Scientist: The target is a DNA binding protein from unclassified Caudoviricetes.

Target sequence: MAERSMFNPIPEGQPAYNPIGRVSVGSLSREYNLVACRRCGAALPEEGVYRDQHDGFHLGIDKLYEWALLQEQKAGNA

Starting minibinder: SVKEKIEEFDKIVEEYEEYLEGLLKKLSEGDPEVTELIQSSQQTLRKRAKALLRLLRRLERREEEEEEEEEDD

Folding the sequences together gives this model.
């Protein structure tokens, strides 16, 4: 049932990331606000650089999935 | 070619793993529960990447079989 949930786009009007909490790290008590990707559940700090890296991975994987499915479609449907 | 796409896949995964390693090192000074949370939360993403690799390898086998069939005599 949930095997293709990662392929489903985020519904319009919903955030791509859900807040999941604040954590303290290190002896200086650095704080990070963690978010979770709604597509796959991956946790990362909320700063834009982390989200950009994660979004880039999804784009690369999505592109390759679409390419691969097109190849199977061509082979199956000639 | 499918081999080129597998190479592209490998690069994408390698870059992400390097990013993740750097993030985990930055966070590992303190609370290992945070590190474990971040690592365990990548499970669905890793399963998706693994499924894609299986699909790419399947296409690679088909491509190799087609090349062998063209030689079929």
């Amino acid at each position: 049932m949930a095997e293709r949930s990662m392929f489903n786009p985020i519904p319009e009007g919903q955030p791509a990331y859900n807040p999941i909490g604040r954590v303290s790290v290190g002896s200086l008590s650095r704080e990070y606000n963690l978010v979770a990707c709604r597509r796959c559940g991956a946790a990362l700090p909320e700063e834009g650089v982390y989200r950009d890296q994660h979004d880039g991975f999804h784009l690369g994987i999505d592109k390759l999935y679409e390419w691969a499915l097109l190849q199977e479609q061509k082979a199956g449907n000639a | 070619s499918v081999k080129e796409k597998i190479e592209e896949f490998d690069k994408i995964v390698e870059e992400y793993e390097e990013y993740l390693e750097g993030l985990l090192k930055k966070l590992s000074e303190g609370d290992p529960e945070v590190t474990e949370l971040i690592q365990s939360s990548q499970q669905t993403l890793r399963k998706r990447a693994k499924a894609l690799l299986r699909l790419l390898r399947r296409l690679e086998r088909r491509e190799e079989e087609e090349e062998e069939e063209e030689e079929d005599d």

Colleague: All structures and binding effects here are computed predictions, not measurements.

Scientist: How does the binder candidate with L23E and R62K stack up against the starting sequence?

Colleague: Behind it, by prediction. Leu23 rests against the target's Pro45 and Tyr50. Glutamate hydrogen-bonds to Tyr50 but leaves Pro45, perhaps a poor trade on a hydrophobic patch. Lys62 also loses most of arginine's contact with target Ala75.

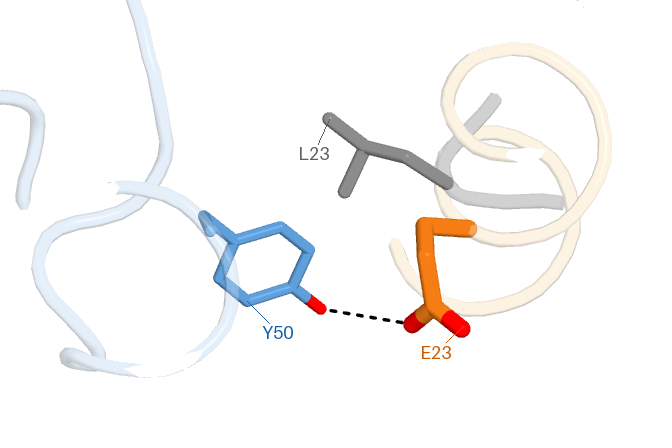
L23E beside target Tyr50, with the old binder overlaid on the new pose: old side chain gray, new orange, target blue. Here and below, any dashes link polar atoms that lie close in one sampled model; a bond that most other predictions lack is treated as absent in the text.

Scientist: Were the binder to carry T44V and L52E, how would it fare?

Colleague: Likely worse. Position 44 stays peripheral. Leu52 nestles among target Ile61, Leu64 and Tyr65, whereas glutamate abandons the first two and hydrogen-bonds to Ser5 and the Met6 backbone. Charge probably suits that greasy site poorly.

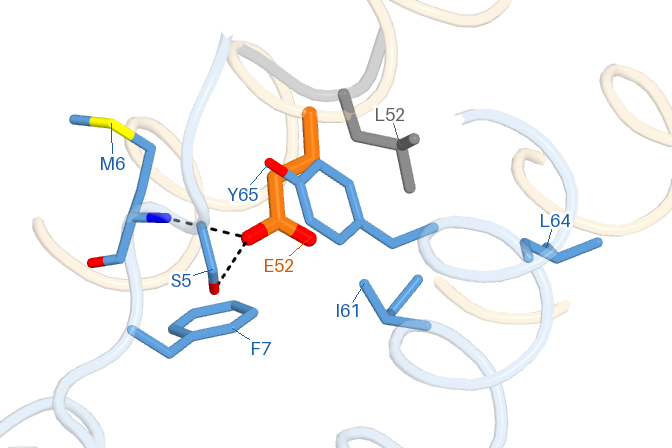
L52E among target Ser5, Met6, Ile61, Leu64 and Tyr65.

Scientist: Would you expect G30F with Q42I to loosen the hold?

Colleague: Yes, a large loosening is predicted. Phe30, in the binder's loop, reaches target Val25, but Ile42 loses glutamine's hydrogen bond to the target's Ala43 backbone. Replacing flexible glycine with a bulky ring may also strain the loop.

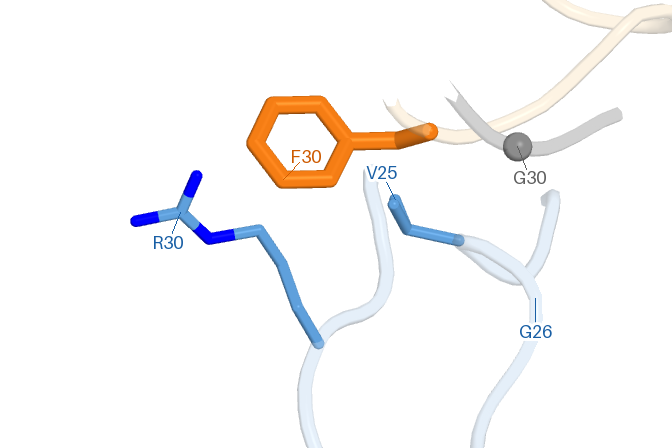
G30F near target Val25, Gly26 and Arg30.

Scientist: What do Y19F and R48K do to the interaction?

Colleague: Nothing notable, as modelled. Phe19 keeps tyrosine's contacts with target Tyr50 and Gln53. Lys48 gives up arginine's contacts with target Met6 and Phe7, suggesting those are dispensable.

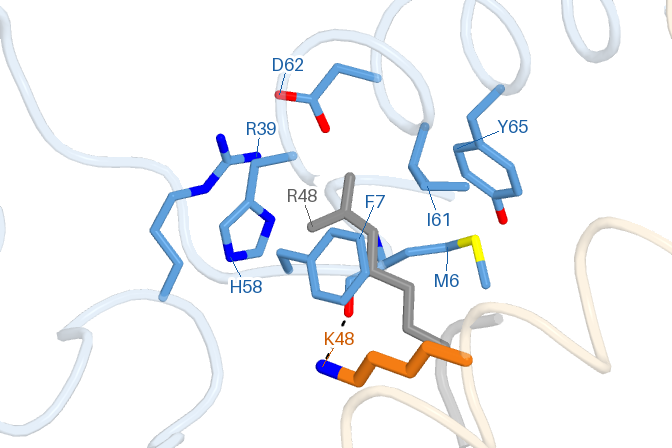
R48K near target Met6, Phe7 and Asp62.

Scientist: Sort Y16V with S28A: stronger, weaker or no change?

Colleague: Much weaker, by prediction. Tyr16 hydrogen-bonds to target His54 and lies against it and Phe57; valine keeps only Phe57. Position 28 has no lasting contact either way, so the missing ring is the likelier cause.

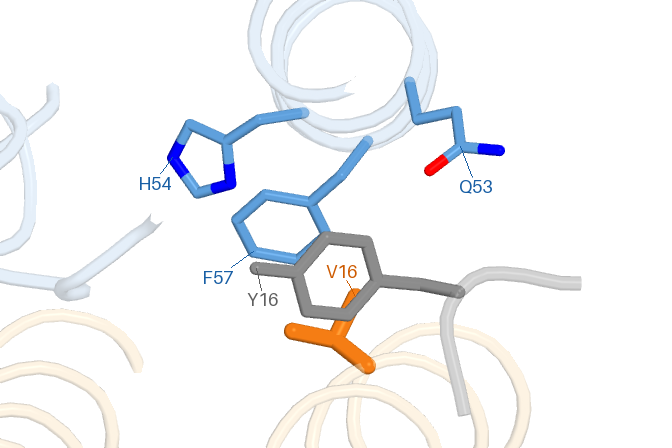
Y16V beside target Gln53, His54 and Phe57.

Scientist: Any binding penalty from E8Q and L37I?

Colleague: Yes, a predicted penalty. Gln8 still meets target Leu64 but, being neutral, loses the salt bridge to Lys63. Position 37 only grazes the target before and after, though other binder contacts slip too, leaving the blame uncertain.

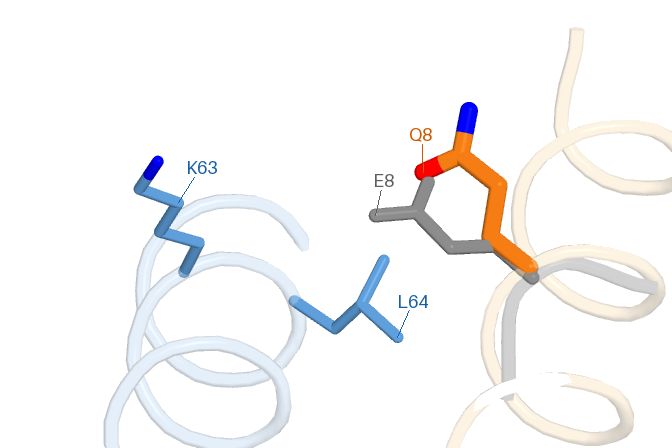
E8Q beside target Lys63 and Leu64.

Scientist: How does S1D with R48V compare with the parent sequence?

Colleague: It is predicted to trail. Asp1 merely brushes target Trp67. Val48 stays against target Met6 and Phe7 without arginine's hydrogen bond, but the lysine candidate lost that bond harmlessly, so it is an incomplete explanation.

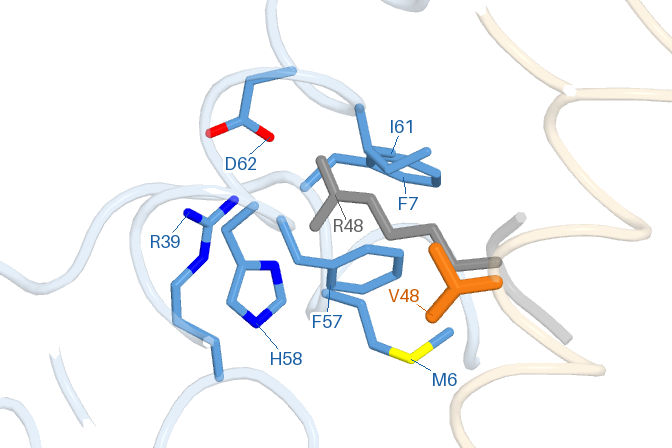
R48V near target Met6, Phe7 and Asp62.

Scientist: How would a binder carrying K26L and L55R fare?

Colleague: Likely better, and both swaps enter the parent sequence. Leu26 trades lysine's hydrogen bond to target Tyr50 for packing against Tyr32. Arg55 keeps leucine's contact with target Tyr65 and takes over the Glu72 salt bridge from binder Arg58. Either hydrophobic burial or the new charge pairing could be responsible.

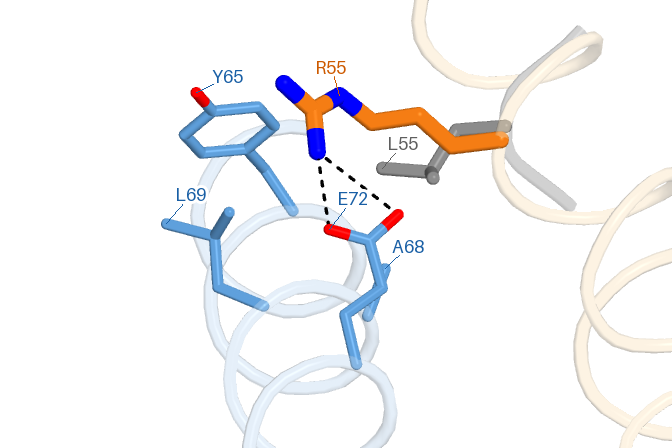
L55R among target Tyr65, Ala68 and Glu72.

Scientist: Would L37F and L52I loosen this new parent's hold?

Colleague: No, the predicted hold is about the same, so the parent stays. Phe37 turns glancing contacts with target Ile20 and Ala43 into fuller ones, while Ile52 keeps target Ile61 and Tyr65 but loses Leu64. The effects may cancel.

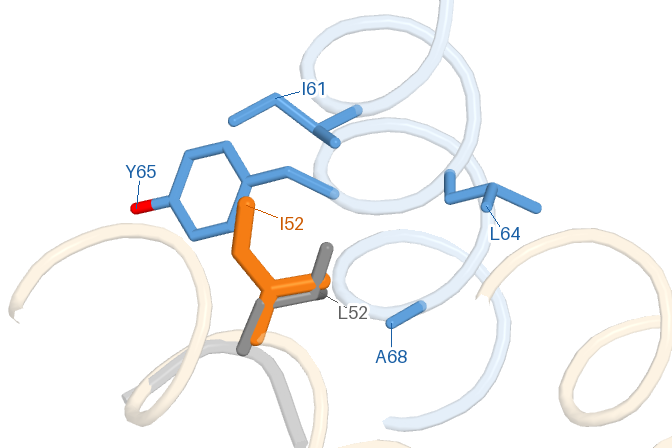
L52I among target Ile61, Leu64 and Tyr65.

Scientist: Say what I38T and L59Y do to the interaction.

Colleague: They loosen it greatly in the prediction. Smaller, polar Thr38 nearly loses isoleucine's contact with target Ala43. Tyr59 hydrogen-bonds to target Glu72 but leaves Gln71. The new bond apparently cannot offset the lost packing.

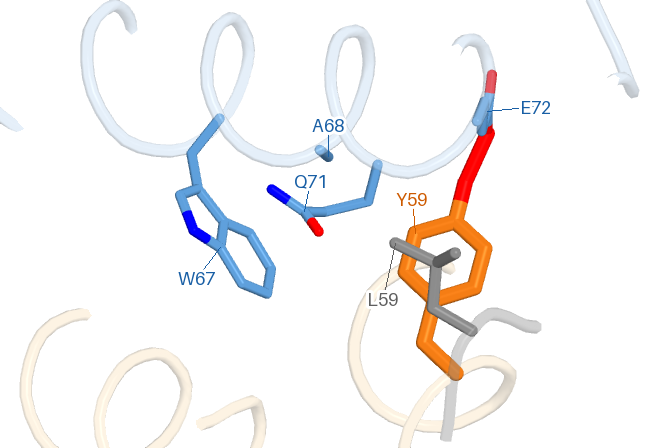
L59Y beside target Ala68, Gln71 and Glu72.

Scientist: Is the E29Q and L52F candidate stronger, weaker or unchanged?

Colleague: Weaker, as computed. Position 29 remains marginal. Phe52 gains target Met6 and Ala68 but loses Ile61, and binder Leu56 comes off target Trp67. The ring may be too bulky here.

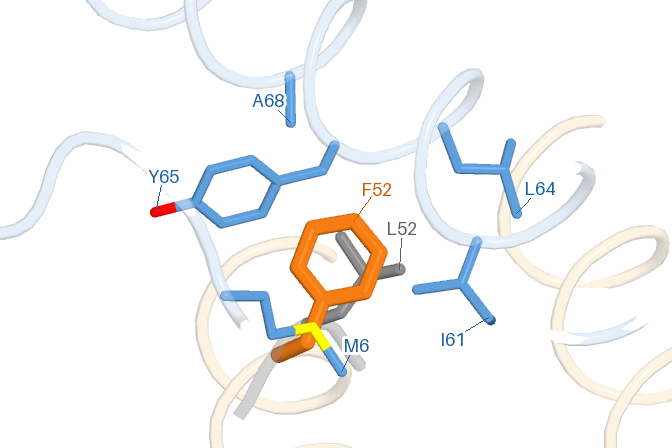
L52F among target Met6, Ile61, Leu64, Tyr65 and Ala68.

Scientist: Do I38V and S41L carry a penalty?

Colleague: Yes, one is predicted. Shorter Val38 hardly reaches target Ala43, echoing threonine. Leu41 still covers target Ala42 and Ala43, but lacks the hydroxyl that lets serine bond to that strand's backbone.

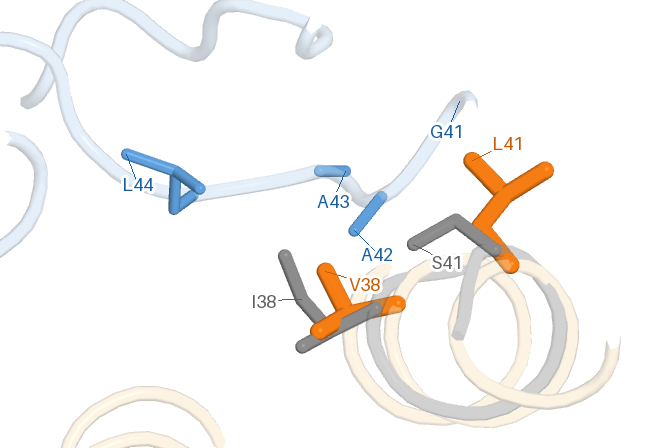
S41L and I38V along target Gly41, Ala42, Ala43 and Leu44.

Scientist: Where does Y16F with L45F stand against the parent sequence?

Colleague: Ahead in predicted binding, and both swaps carry forward. Phe16 loses the hydrogen bond to target His54 but keeps its ring on Phe57. Phe45 retains leucine's contacts with target Cys40 and Phe57, and exchanges His54 for His58 and Ile61. It may fill that hollow better, though neither swap appears alone.

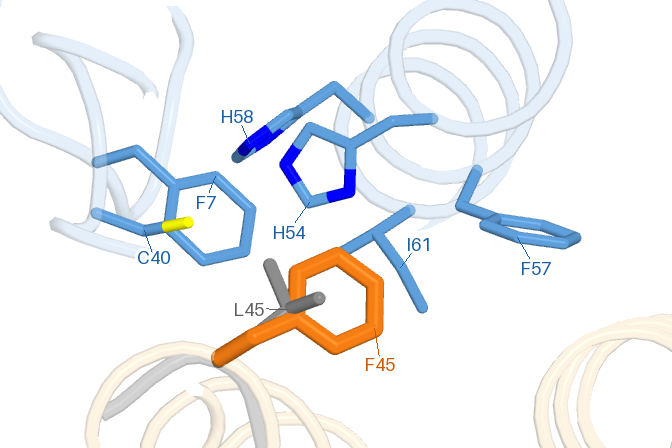
L45F among target Cys40, His54, Phe57, His58 and Ile61.

Scientist: Were that parent to gain G30A and K50H, how would it do?

Colleague: Likely on par, and neither swap is kept. Ala30 just skims target Ser24 and Val25, where glycine has no stable contact. Position 50 stays off the interface.

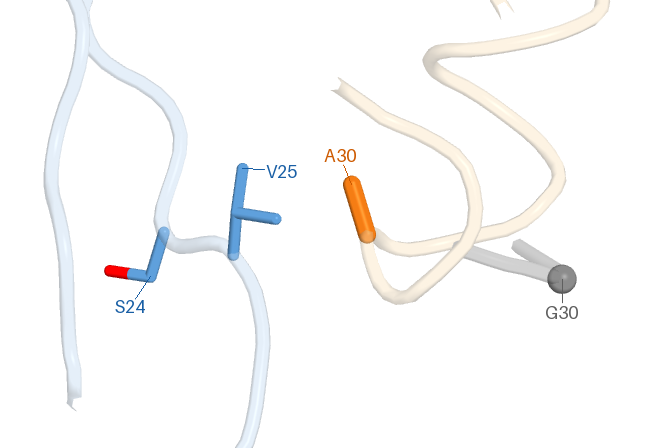
G30A near target Ser24 and Val25, with the old binder overlaid on the new pose.

Scientist: Should K5P with Y19F loosen the hold?

Colleague: Yes, severely, by prediction. Lys5 lies against target Leu64 and Trp67 in the parent, but this candidate cannot be placed reliably, so its contacts are unknown. Since an earlier candidate tolerates Y19F, I suspect proline disrupts the binder's first helix.

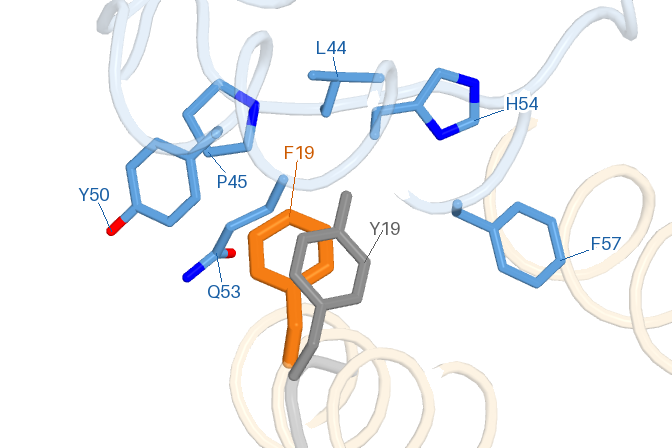
Y19F with target Tyr50, Gln53 and Phe57.

Scientist: What happens to the interaction with L26Q and L56F?

Colleague: It is predicted to loosen sharply. Polar Gln26 loses leucine's packing against target Tyr32 and Tyr50, and nearby binder residues shed contacts too. Phe56 keeps target Trp67 and adds Leu64 and Ala68, but extra contact need not mean better fit.

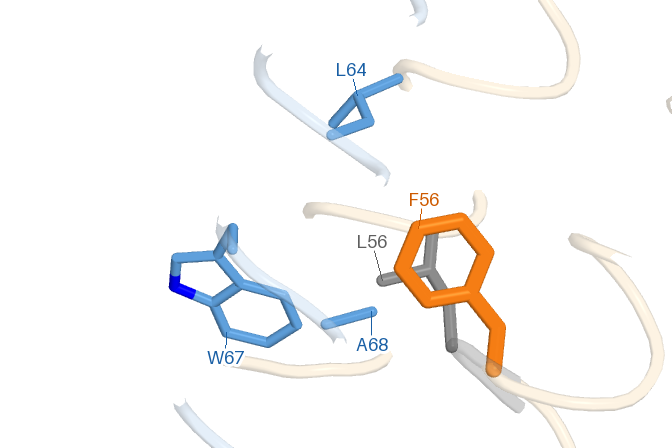
L56F beside target Leu64, Trp67 and Ala68.

Scientist: Which bin for E8P with F9S: stronger, weaker or no change?

Colleague: Weaker, as modelled. Both positions draw back from target Leu64, and Ser9 loses phenylalanine's contact with target Ile61. Serine offers little hydrophobic surface, and proline may distort the helix.

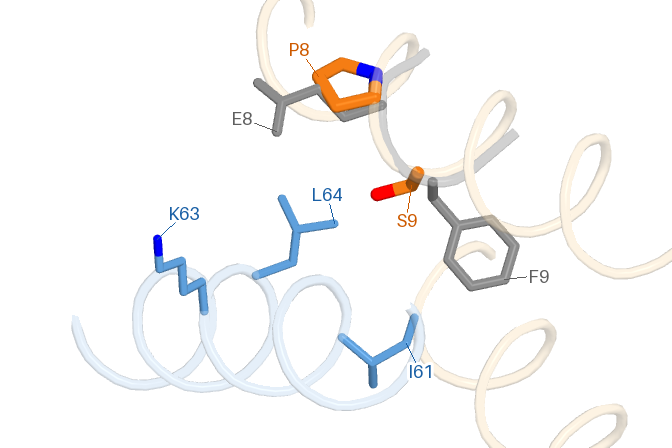
F9S and E8P near target Ile61, Lys63 and Leu64.

Scientist: Any cost to E15P and R48N?

Colleague: Yes, predicted binding drops. Asn48 keeps arginine's contact with target Met6, bonds to its backbone and reaches Phe7, while position 15 still only grazes target Phe57. These contacts don't explain the drop; a mid-helix proline or the lost positive charge might.

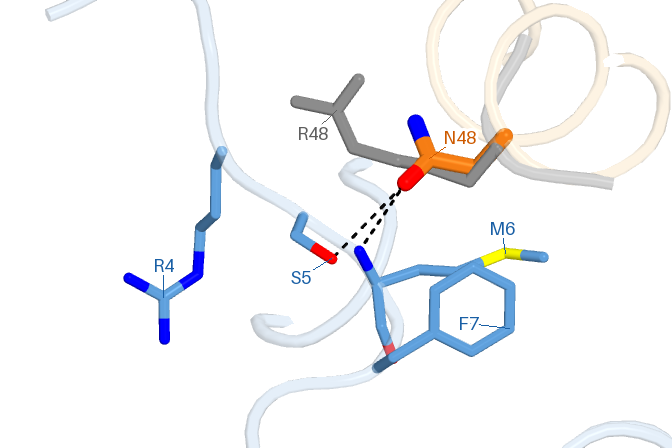
R48N beside target Ser5, Met6 and Phe7.

Scientist: Which design is best overall?

Colleague: The one carrying Y16F, K26L, L45F and L55R. It has a confidently modelled interface and is predicted to bind better than the start.

Final sequence: SVKEKIEEFDKIVEEFEEYLEGLLKLLSEGDPEVTELIQSSQQTFRKRAKALLRRLRRLERREEEEEEEEEDD

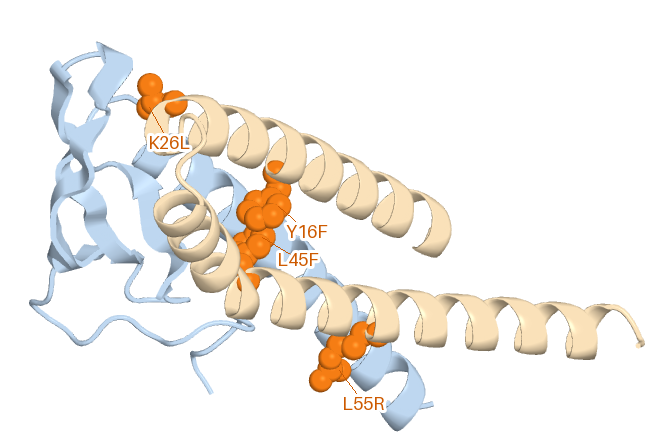
The final complex, target pale blue and binder pale orange, with side chains changed from the start as orange spheres.

Scientist: So what does this target want from a binder?

Colleague: The predictions favor two helices presenting a fitted hydrophobic face. At its centre, aromatic rings at binder positions 16 and 45 meet target Phe57, while binder Phe9 and a leucine-sized side chain at 52 cover target Ile61 and its neighbours. Binder leucines 23 and 26 suit the target's Tyr32, Pro45 and Tyr50 patch. Along the target strand at Ala43, the favored pair is binder Ile38 for packing and Ser41 for hydrogen bonding. Binder Arg55 complements target Glu72, and a positive charge at binder position 48 may help.

They disfavor prolines in the first helix, polar replacements at hydrophobic contacts, smaller side chains at 16 or 38, and bulky rings at 30 or 52. Because the swaps come in pairs, each single-position preference remains an inference.